# A nanobody against a RidA family protein

The target is a RidA family protein from Alphaproteobacteria.

Target sequence: MRKNYLLGAIAGLAIATGAEAQWTRVGSGAVADAVEAKGVVDTLYISGITPAALDPAAPTVRGDTKTQTLNILKQLGDILKGQGYGYGDVVMLHVYLAADPAKGGKMDFAGMKEGYAQVFGTSNQPGKPARATVQVASLVDEGQLVEIAAVAVRTHKPR

Starting nanobody, numbered sequentially along the chain: QVQLVESGGGLVQAGGSLRLSCTASGYILFIFGMAWYRQAPGKERELVAAINLVDNTKYADSVKGRFTISRDNTKNTVSLQMDSLKPEDTAVYYCNAEALVRGGYVSTDFWGQGTQVTVSS

A model of the two together, with the target as the first chain:
């Protein structure tokens, strides 16, 4: 404990784990063209995550698309950790963007990308999922600009 | 109103260590990340280390392996452990937070007043 993240890296296993690619990732861009998981894997299907209200006194206020994306990705990380997965295990993201009134009624794709890039494809977490991103007519609750569903896989360990 | 309060600066001999701490307070709705910058006399302010809400970090090349940034998200606190200090590390160190505050829609950068670190030969 300590050396890797006390010095700024992934916490947890102190075994000599290099950041190994757990899957075959195709492409060099900000998202993978494809991600292939070979062998016997556990698969985690994660329901669409919506941003949490930031202010109980104003429950529809959730910040802009970047803020909402990062809020969701933090929640994603907590779900993953609770099931024994990490961000590097995510193989697919489905991103649903609502029209942003502050962007002339268009989705804020740039804001979403800015949030995504803080979590995926970084030096501390180089793994990049496949990703589909679309604008939808609306999300369930007022003030929501982003919803993200995910699929994660890991190598199956016998019971 | 957001306030960043730094502590831990001071005078230390080369090869020594210091730990800086910074706590963000006020009506903060969401913190995207926190960072340490430094400015030596006659030089521009430069990023030293940054950490975001999912613990991804970035370091200036000149401090990699010697400095470690960490955060305690329950207290809105960021720390910078500075080991193997060199005279070239002498500077005013500034805490930065990128945060959304009540009444805001987009994030804003907030800055502390700075704490002096002096590394003597």
């Amino acid at each position: 404990m300590r050396k890797n993240y006390l010095l700024g890296a992934i916490a947890g296993l102190a075994i000599a784990t290099g950041a190994e690619a757990q899957w075959t990732r195709v492409g060099s861009g900000a998202v993978a063209d494809a991600v292939e998981a070979k062998g016997v894997v556990d698969t985690l299907y994660i329901s669409g995550i919506t941003p949490a209200a930031l202010d109980p006194a104003a429950p529809t206020v959730r910040g802009d698309t970047k803020t909402q994306t990062l809020n969701i990705l933090k929640q994603l990380g907590d779900i993953l950790k609770g099931q024994g997965y990490g961000y590097g295990d995510v193989v697919m993201l489905h991103v649903y963007l609502a029209a942003d009134p502050a962007k002339g009624g268009k989705m804020d794709f740039a804001g979403m990308k800015e949030g995504y890039a803080q979590v995926f494809g970084t030096s501390n977490q180089p793994g990049k999922p496949a990703r589909a991103t679309v604008q939808v007519a609306s999300l369930v609750d007022e003030g929501q600009l982003v919803e993200i569903a995910a699929v994660a896989v890991r190598t199956h360990k016998p019971r | 109103q957001v306030q960043l309060v730094e502590s831990g600066g001071g005078l230390v001999q080369a090869g020594g260590s210091l730990r800086l701490s910074c706590t963000a307070s006020g009506y903060i709705l969401f913190i995207f990340g926190m960072a340490w910058y430094r400015q030596a006399p006659g030089k521009e302010r430069e990023l030293v280390a940054a950490i975001n809400l999912v613990d991804n970090t970035k370091y200036a090349d000149s401090v990699k392996g010697r400095f470690t940034i960490s955060r305690d998200n329950t207290k809105n606190t960021v720390s910078l452990q500075m080991d193997s200090l060199k005279p070239e590390d002498t500077a005013v160190y500034y805490c930065n937070a990128e945060a959304l505050v009540r009444g805001g829609y987009v994030s804003t950068d907030f800055w502390g007043q700075g704490t002096q670190v002096t590394v003597s030969s």

All structures and effects described here are computed predictions, not measurements, and real binding may differ.

## CDR3 and CDR2 beside the target

Step 1, Ala99Val in the binder's CDR3, is predicted to impair binding severely. Ala99 has no stable contact with the target, yet the variant cannot be placed on it with confidence. The contacts do not explain the loss, and the starting design is kept.

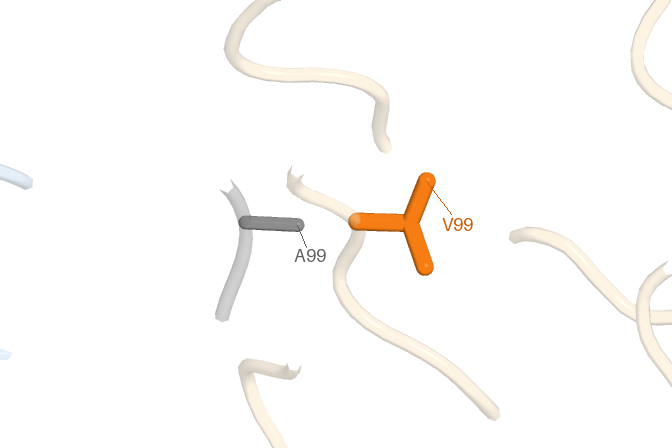
Ala99Val, with no target residue near enough to draw; close-ups show the old side chain in gray, the new one in orange and target residues in blue. Dashes in these pictures mark polar contacts in a single prediction; the text follows the consensus of the predictions, so the two can differ.

With Tyr105Asp in step 2, predicted binding is much weaker. The binder's Tyr105 lies against target Gly63, Asp64 and Ala102, forms a backbone hydrogen bond with Asp64, and also hydrogen-bonds to target Asp100. The variant has no reliable binding mode. Aspartate removes the ring and brings a negative charge toward acidic residues, and both effects probably count against it.

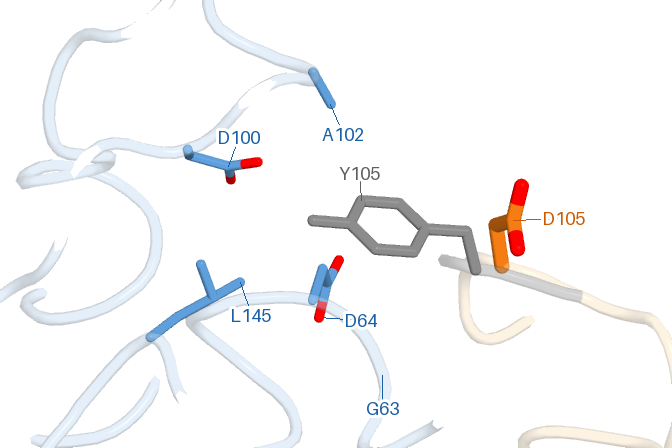
Tyr105Asp beside target Gly63, Asp64, Asp100 and Ala102.

Step 3 combines Thr57Val/Tyr105Phe, and predicted binding is reduced. In the starting design, Thr57 in CDR2 hydrogen-bonds to target Asn124, as Tyr105 does to target Asp100. Each substitution roughly preserves shape but removes a hydroxyl group, and the complex becomes uncertain. Lost hydrogen bonds are a plausible cause, though neither position can be singled out.

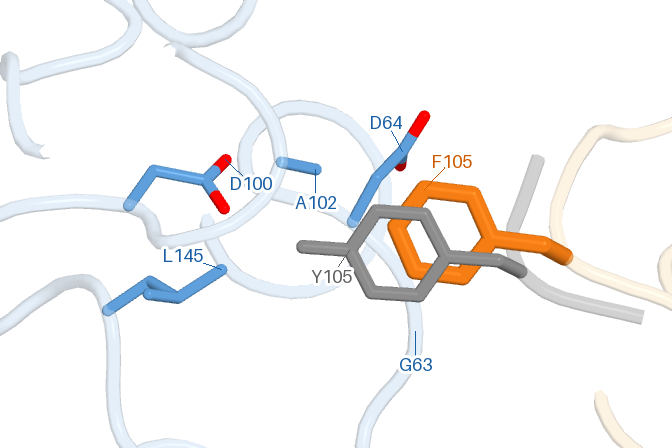
Tyr105Phe beside target Gly63, Asp64, Asp100 and Ala102.

Asn52Thr/Tyr59Leu, in step 4, is far inferior by the score. Of these CDR2 residues, Asn52 hydrogen-bonds to the backbone of target Gln118, while Tyr59 has no lasting contact. No dependable arrangement emerges for the variant. Threonine may be too short to make the bond, but the change at 59 could also contribute.

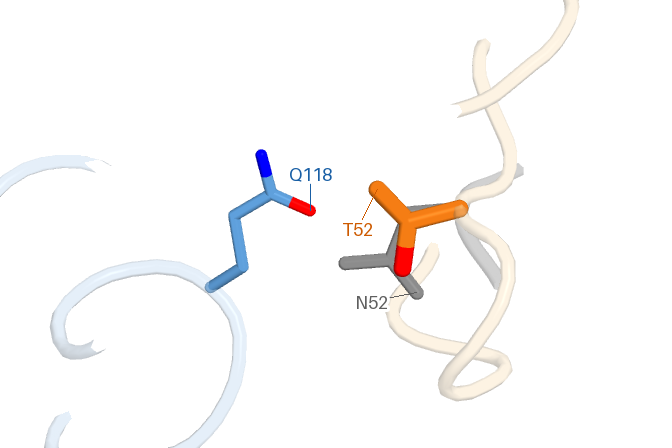
Asn52Thr beside target Gln118.

## CDR1 and the surroundings of the target's Leu70 helix

In step 5, Phe32Gly greatly weakens predicted binding. The ring of this CDR1 residue rests on Lys66, Thr67 and Leu70 of a target helix, and with glycine the binder has no clear placement. Removing the whole side chain probably leaves that surface uncovered and makes the loop more flexible.

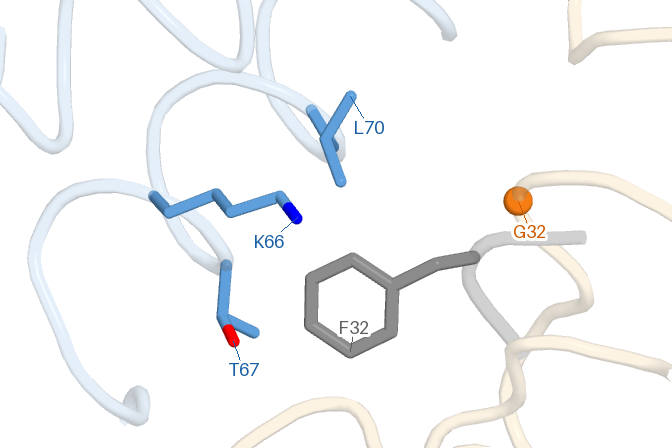
Phe32Gly with target Lys66, Thr67 and Leu70.

Step 6, Asp55Val/Leu100Asn, is predicted to impair binding strongly. The binder's Asp55 has no steady partner on the target, and its Leu100 only grazes target Leu54, Gly63 and Thr67. The variant gives no trustworthy complex. Such sparse contacts do not account for the loss or show which substitution causes it.

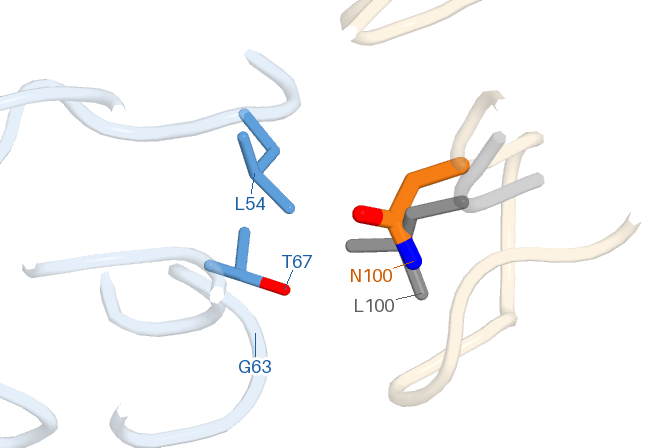
Leu100Asn with target Leu54, Gly63 and Thr67.

Asp55Phe alone, in step 7, leaves predicted binding much weaker. The binder loses no persistent contact made by this aspartate, yet its position on the target becomes uncertain. The residue may matter indirectly, perhaps by supporting the CDR2 turn in a way that a hydrophobic side chain cannot.

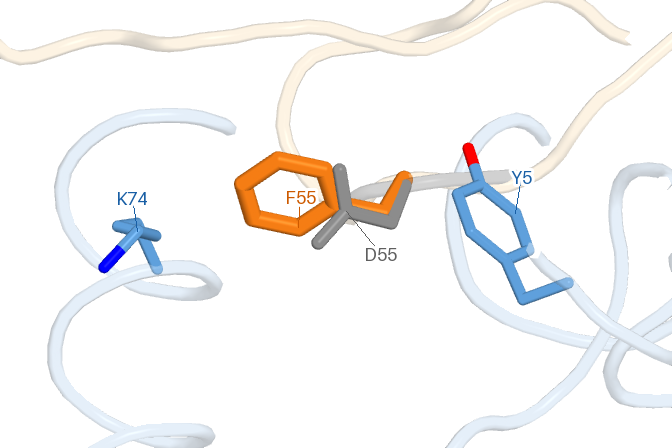
Asp55Phe, with the variant laid onto the earlier design's pose, near target Tyr5 and Lys74.

Predicted binding is reduced by Leu29Phe in step 8. Leu29 in CDR1 nestles against Leu54 and Asp55 of a target loop, whereas the phenylalanine variant finds no convincing fit. Both side chains are hydrophobic, so the size or flat shape of the ring is the likelier difficulty.

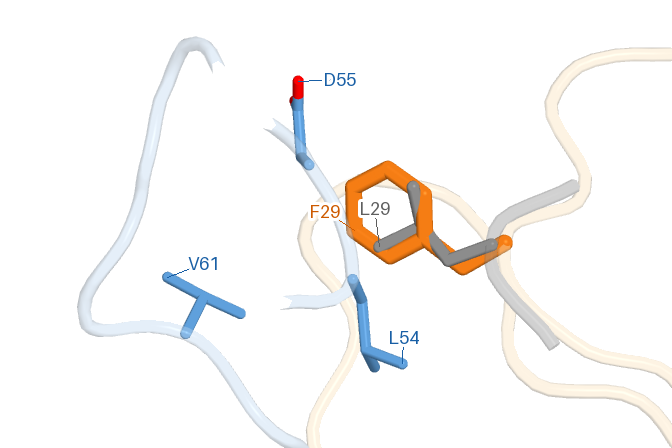
Leu29Phe with target Leu54, Asp55 and Val61.

Step 9, Leu29Ala/Asn52Lys, is far inferior by the score to the starting design, which is still the best design so far. Alanine shortens the side chain that meets target Leu54 and Asp55, and lysine replaces the amide bonded to the backbone of target Gln118. Either could explain why the binder is no longer placed reliably.

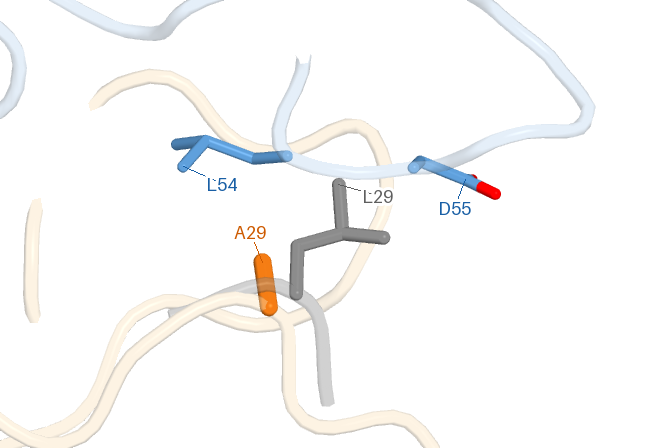
Leu29Ala with target Leu54 and Asp55.

In step 10, Phe32Thr is predicted to improve binding. Phenylalanine covers target Lys66, Thr67 and Leu70, while threonine touches only Leu70. However, CDR3 gains contacts: binder Leu100 settles against target Gly63, and binder Ser107 hydrogen-bonds to target Thr67. Taken with the glycine result, this suggests that a small branched side chain lets CDR3 approach while still supporting CDR1. The variant becomes the best design so far.

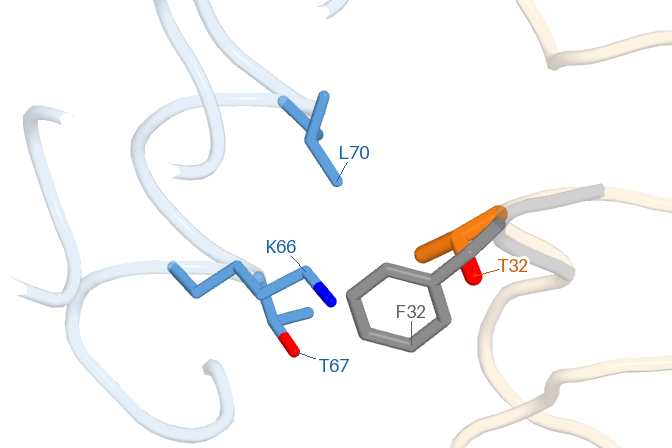
Phe32Thr with target Lys66, Thr67 and Leu70.

With Phe30Asn in step 11, predicted binding is greatly reduced. The binder's Phe30 spans target Leu54 in the loop and Thr67, Leu70 and Asn71 in the helix. The asparagine variant lacks a well-defined binding mode, probably because a small polar amide cannot replace a ring that lies against both leucines.

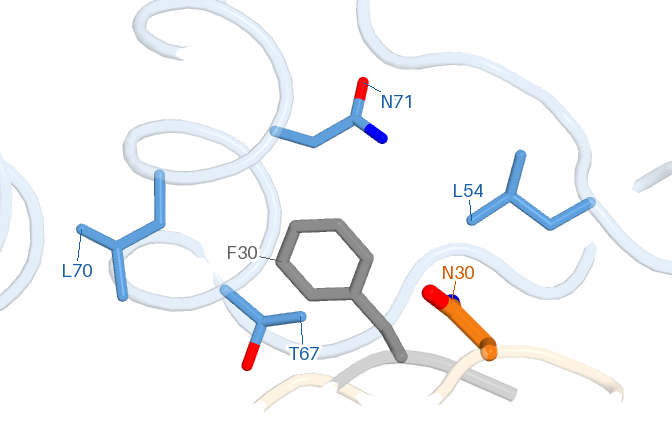
Phe30Asn with target Leu54, Thr67, Leu70 and Asn71.

Leu29Arg, in step 12, makes predicted binding much weaker. Leucine's packing against target Leu54 and Asp55 gives way to hydrogen bonds from arginine to the backbone of target Ala53 and Leu54, and binder Asn52 gains a bond to target Gln118. Meanwhile, binder Phe30 loses target Leu70, and binder Tyr105 loses target Ala102. The new polar bonds apparently do not repay the lost packing.

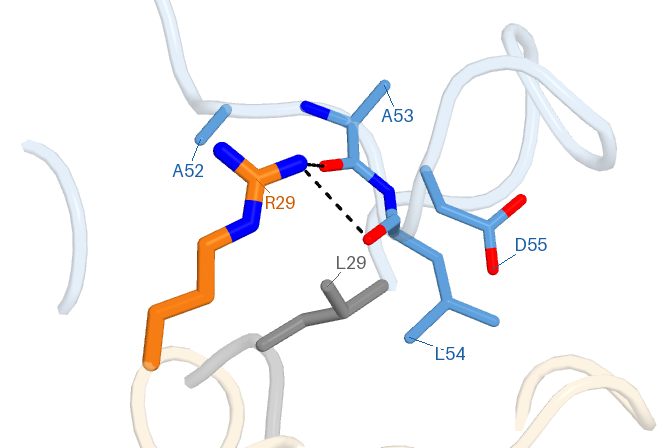
Leu29Arg, with the old binder laid onto the new pose, near target Ala52, Ala53, Leu54 and Asp55.

Step 13, Leu29Val, is inferior by the score. Valine still touches target Leu54 and Asp55, but binder Phe30 and Thr32 both lose target Leu70. In CDR2, Asn52 trades its bond to the backbone of target Gln118 for one to the side chain, and Val54 gains contact with target Leu73 and Gln118. The shorter residue at 29 may keep its partners only by shifting the binder away from Leu70.

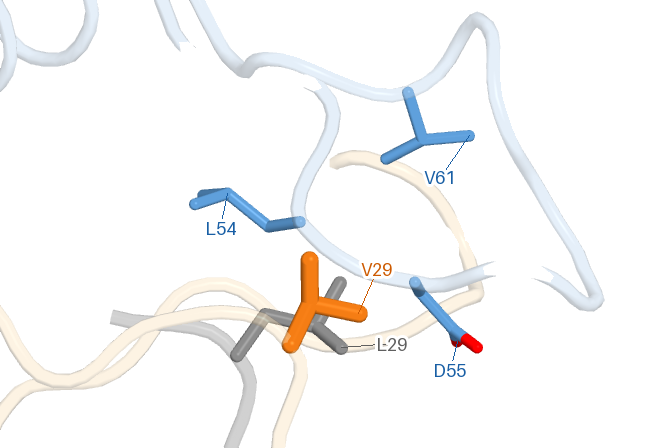
Leu29Val with target Leu54, Asp55 and Val61.

## CDR3 at target Thr67 and the edge of the interface

In step 14, Leu100His is predicted to impair binding severely. Leucine lies against target Gly63, whereas histidine contacts target Leu54 and Thr67 and hydrogen-bonds to the latter. Binder Ser107 loses its own bond to Thr67, and binder Phe30 and Val54 lose target Leu70 and Val119, respectively. The polar ring seems to gain local contacts at the expense of the wider fit.

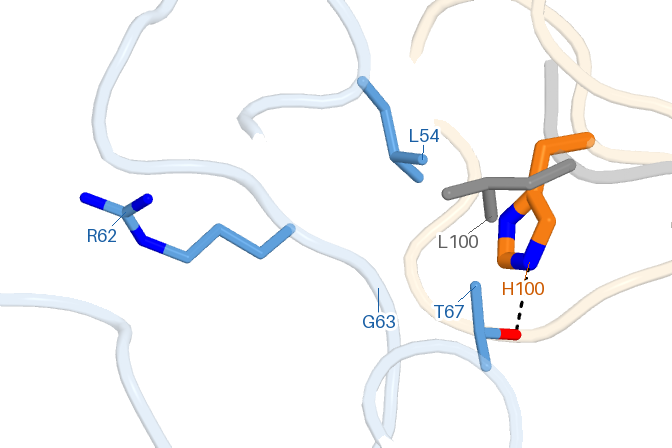
Leu100His with target Leu54, Arg62, Gly63 and Thr67.

Predicted binding is stronger with Ser107Leu in step 15. Serine's hydrogen bond to target Thr67 is replaced by leucine packing against target Lys66 and Thr67. Although these residues are polar, the lysine's methylene chain and the threonine's methyl group offer nonpolar surface. Covering it may be worth more than a hydrogen bond that competes with water. Leu107 is carried forward with Thr32.

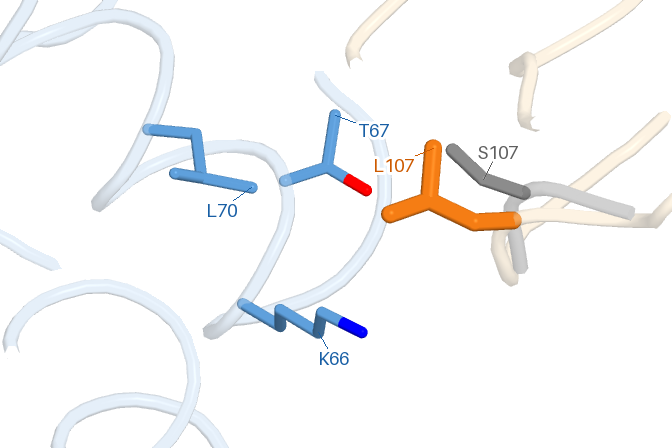
Ser107Leu with target Lys66, Thr67 and Leu70.

Step 16 pairs Tyr27His/Thr108Glu, and predicted binding is improved. Neither binder position holds a stable target contact before or after, though binder Tyr105 now also packs against target Asp100. An indirect effect on loop shape is possible, but it cannot be assigned to either substitution. Both join the best design so far.

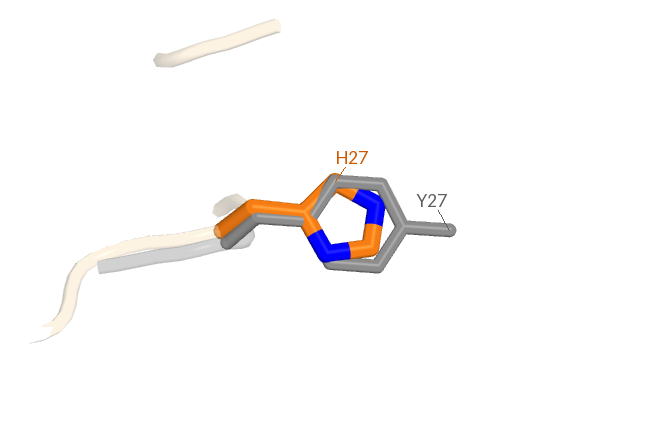
Tyr27His, with no target residue near enough to draw.

After Val101Ala in step 17, predicted binding is essentially unchanged. Neither side chain engages the target consistently, and binder Leu100 loses its contact with target Gly63 at no evident cost. Val101 is retained.

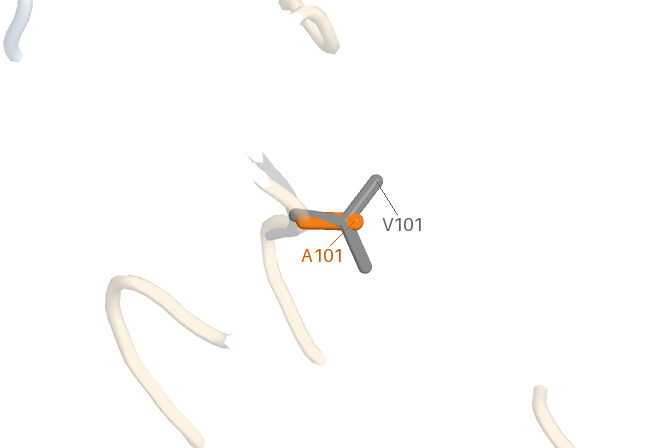
Val101Ala, with no target residue near enough to draw.

Step 18 applies Ala99Val to the best design so far, and predicted binding is weaker. Neither alanine nor valine makes a lasting target contact, so the interface gives no explanation. Together with step 1, the result suggests that a branched side chain here disturbs the base of CDR3. Ala99 stays.

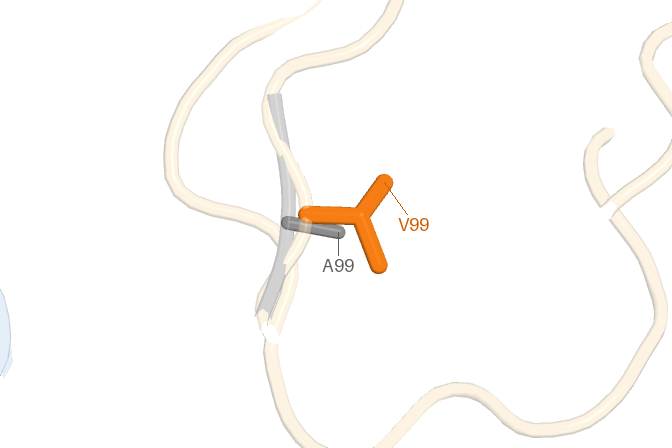
Ala99Val, with no target residue near enough to draw.

## The interface as a whole

The best design overall comes from step 16 and carries Tyr27His/Phe32Thr/Ser107Leu/Thr108Glu. It is far superior to the starting design by the score, although its interface is predicted with only moderate confidence.

Final sequence: QVQLVESGGGLVQAGGSLRLSCTASGHILFITGMAWYRQAPGKERELVAAINLVDNTKYADSVKGRFTISRDNTKNTVSLQMDSLKPEDTAVYYCNAEALVRGGYVLEDFWGQGTQVTVSS

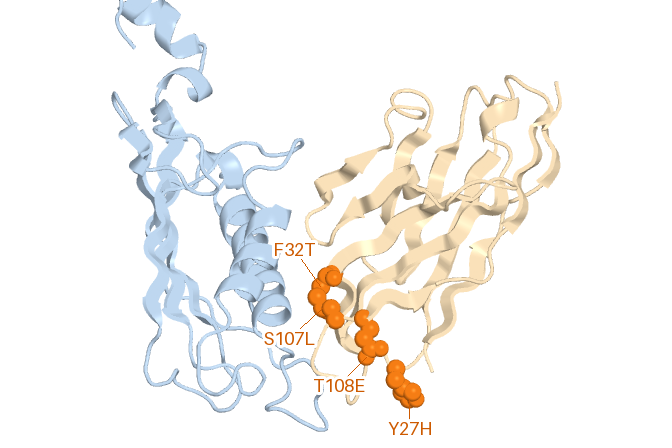
The final complex, with the target in pale blue, the binder in pale orange and the side chains that differ from the start as orange spheres.

The predictions favor a binder that covers the target helix from Lys66 to Asn71, and nearby Leu54, with well-fitted, mostly nonpolar side chains. On the binder, this means leucine at 29, phenylalanine at 30, a compact threonine at 32 and leucine at 107. Binder Leu53 and Val54 extend this packing toward target Lys74, Tyr87 and Val119, though neither is varied here.

Polar contacts surround that patch. The favored design keeps binder Tyr105 against target Asp64 and Asp100, and binder Asn52, Asn56 and Thr57 hydrogen-bonded along target Gln118, Thr122 and Asn124. Salt bridges join binder Glu98 to target Lys66 and binder Arg102 to target Asp55, but their contribution is untested.

The predictions disfavor a negative charge at binder position 105, glycine at 32, asparagine at 30, histidine at 100, and a shorter, aromatic or positively charged residue at 29. They also favor leaving binder Asp55 and Ala99 alone and keeping His27 and Glu108 as a pair, although none of these has a steady target contact. New hydrogen bonds are a poor trade in these models when binder Phe30 loses its hold on target Leu70.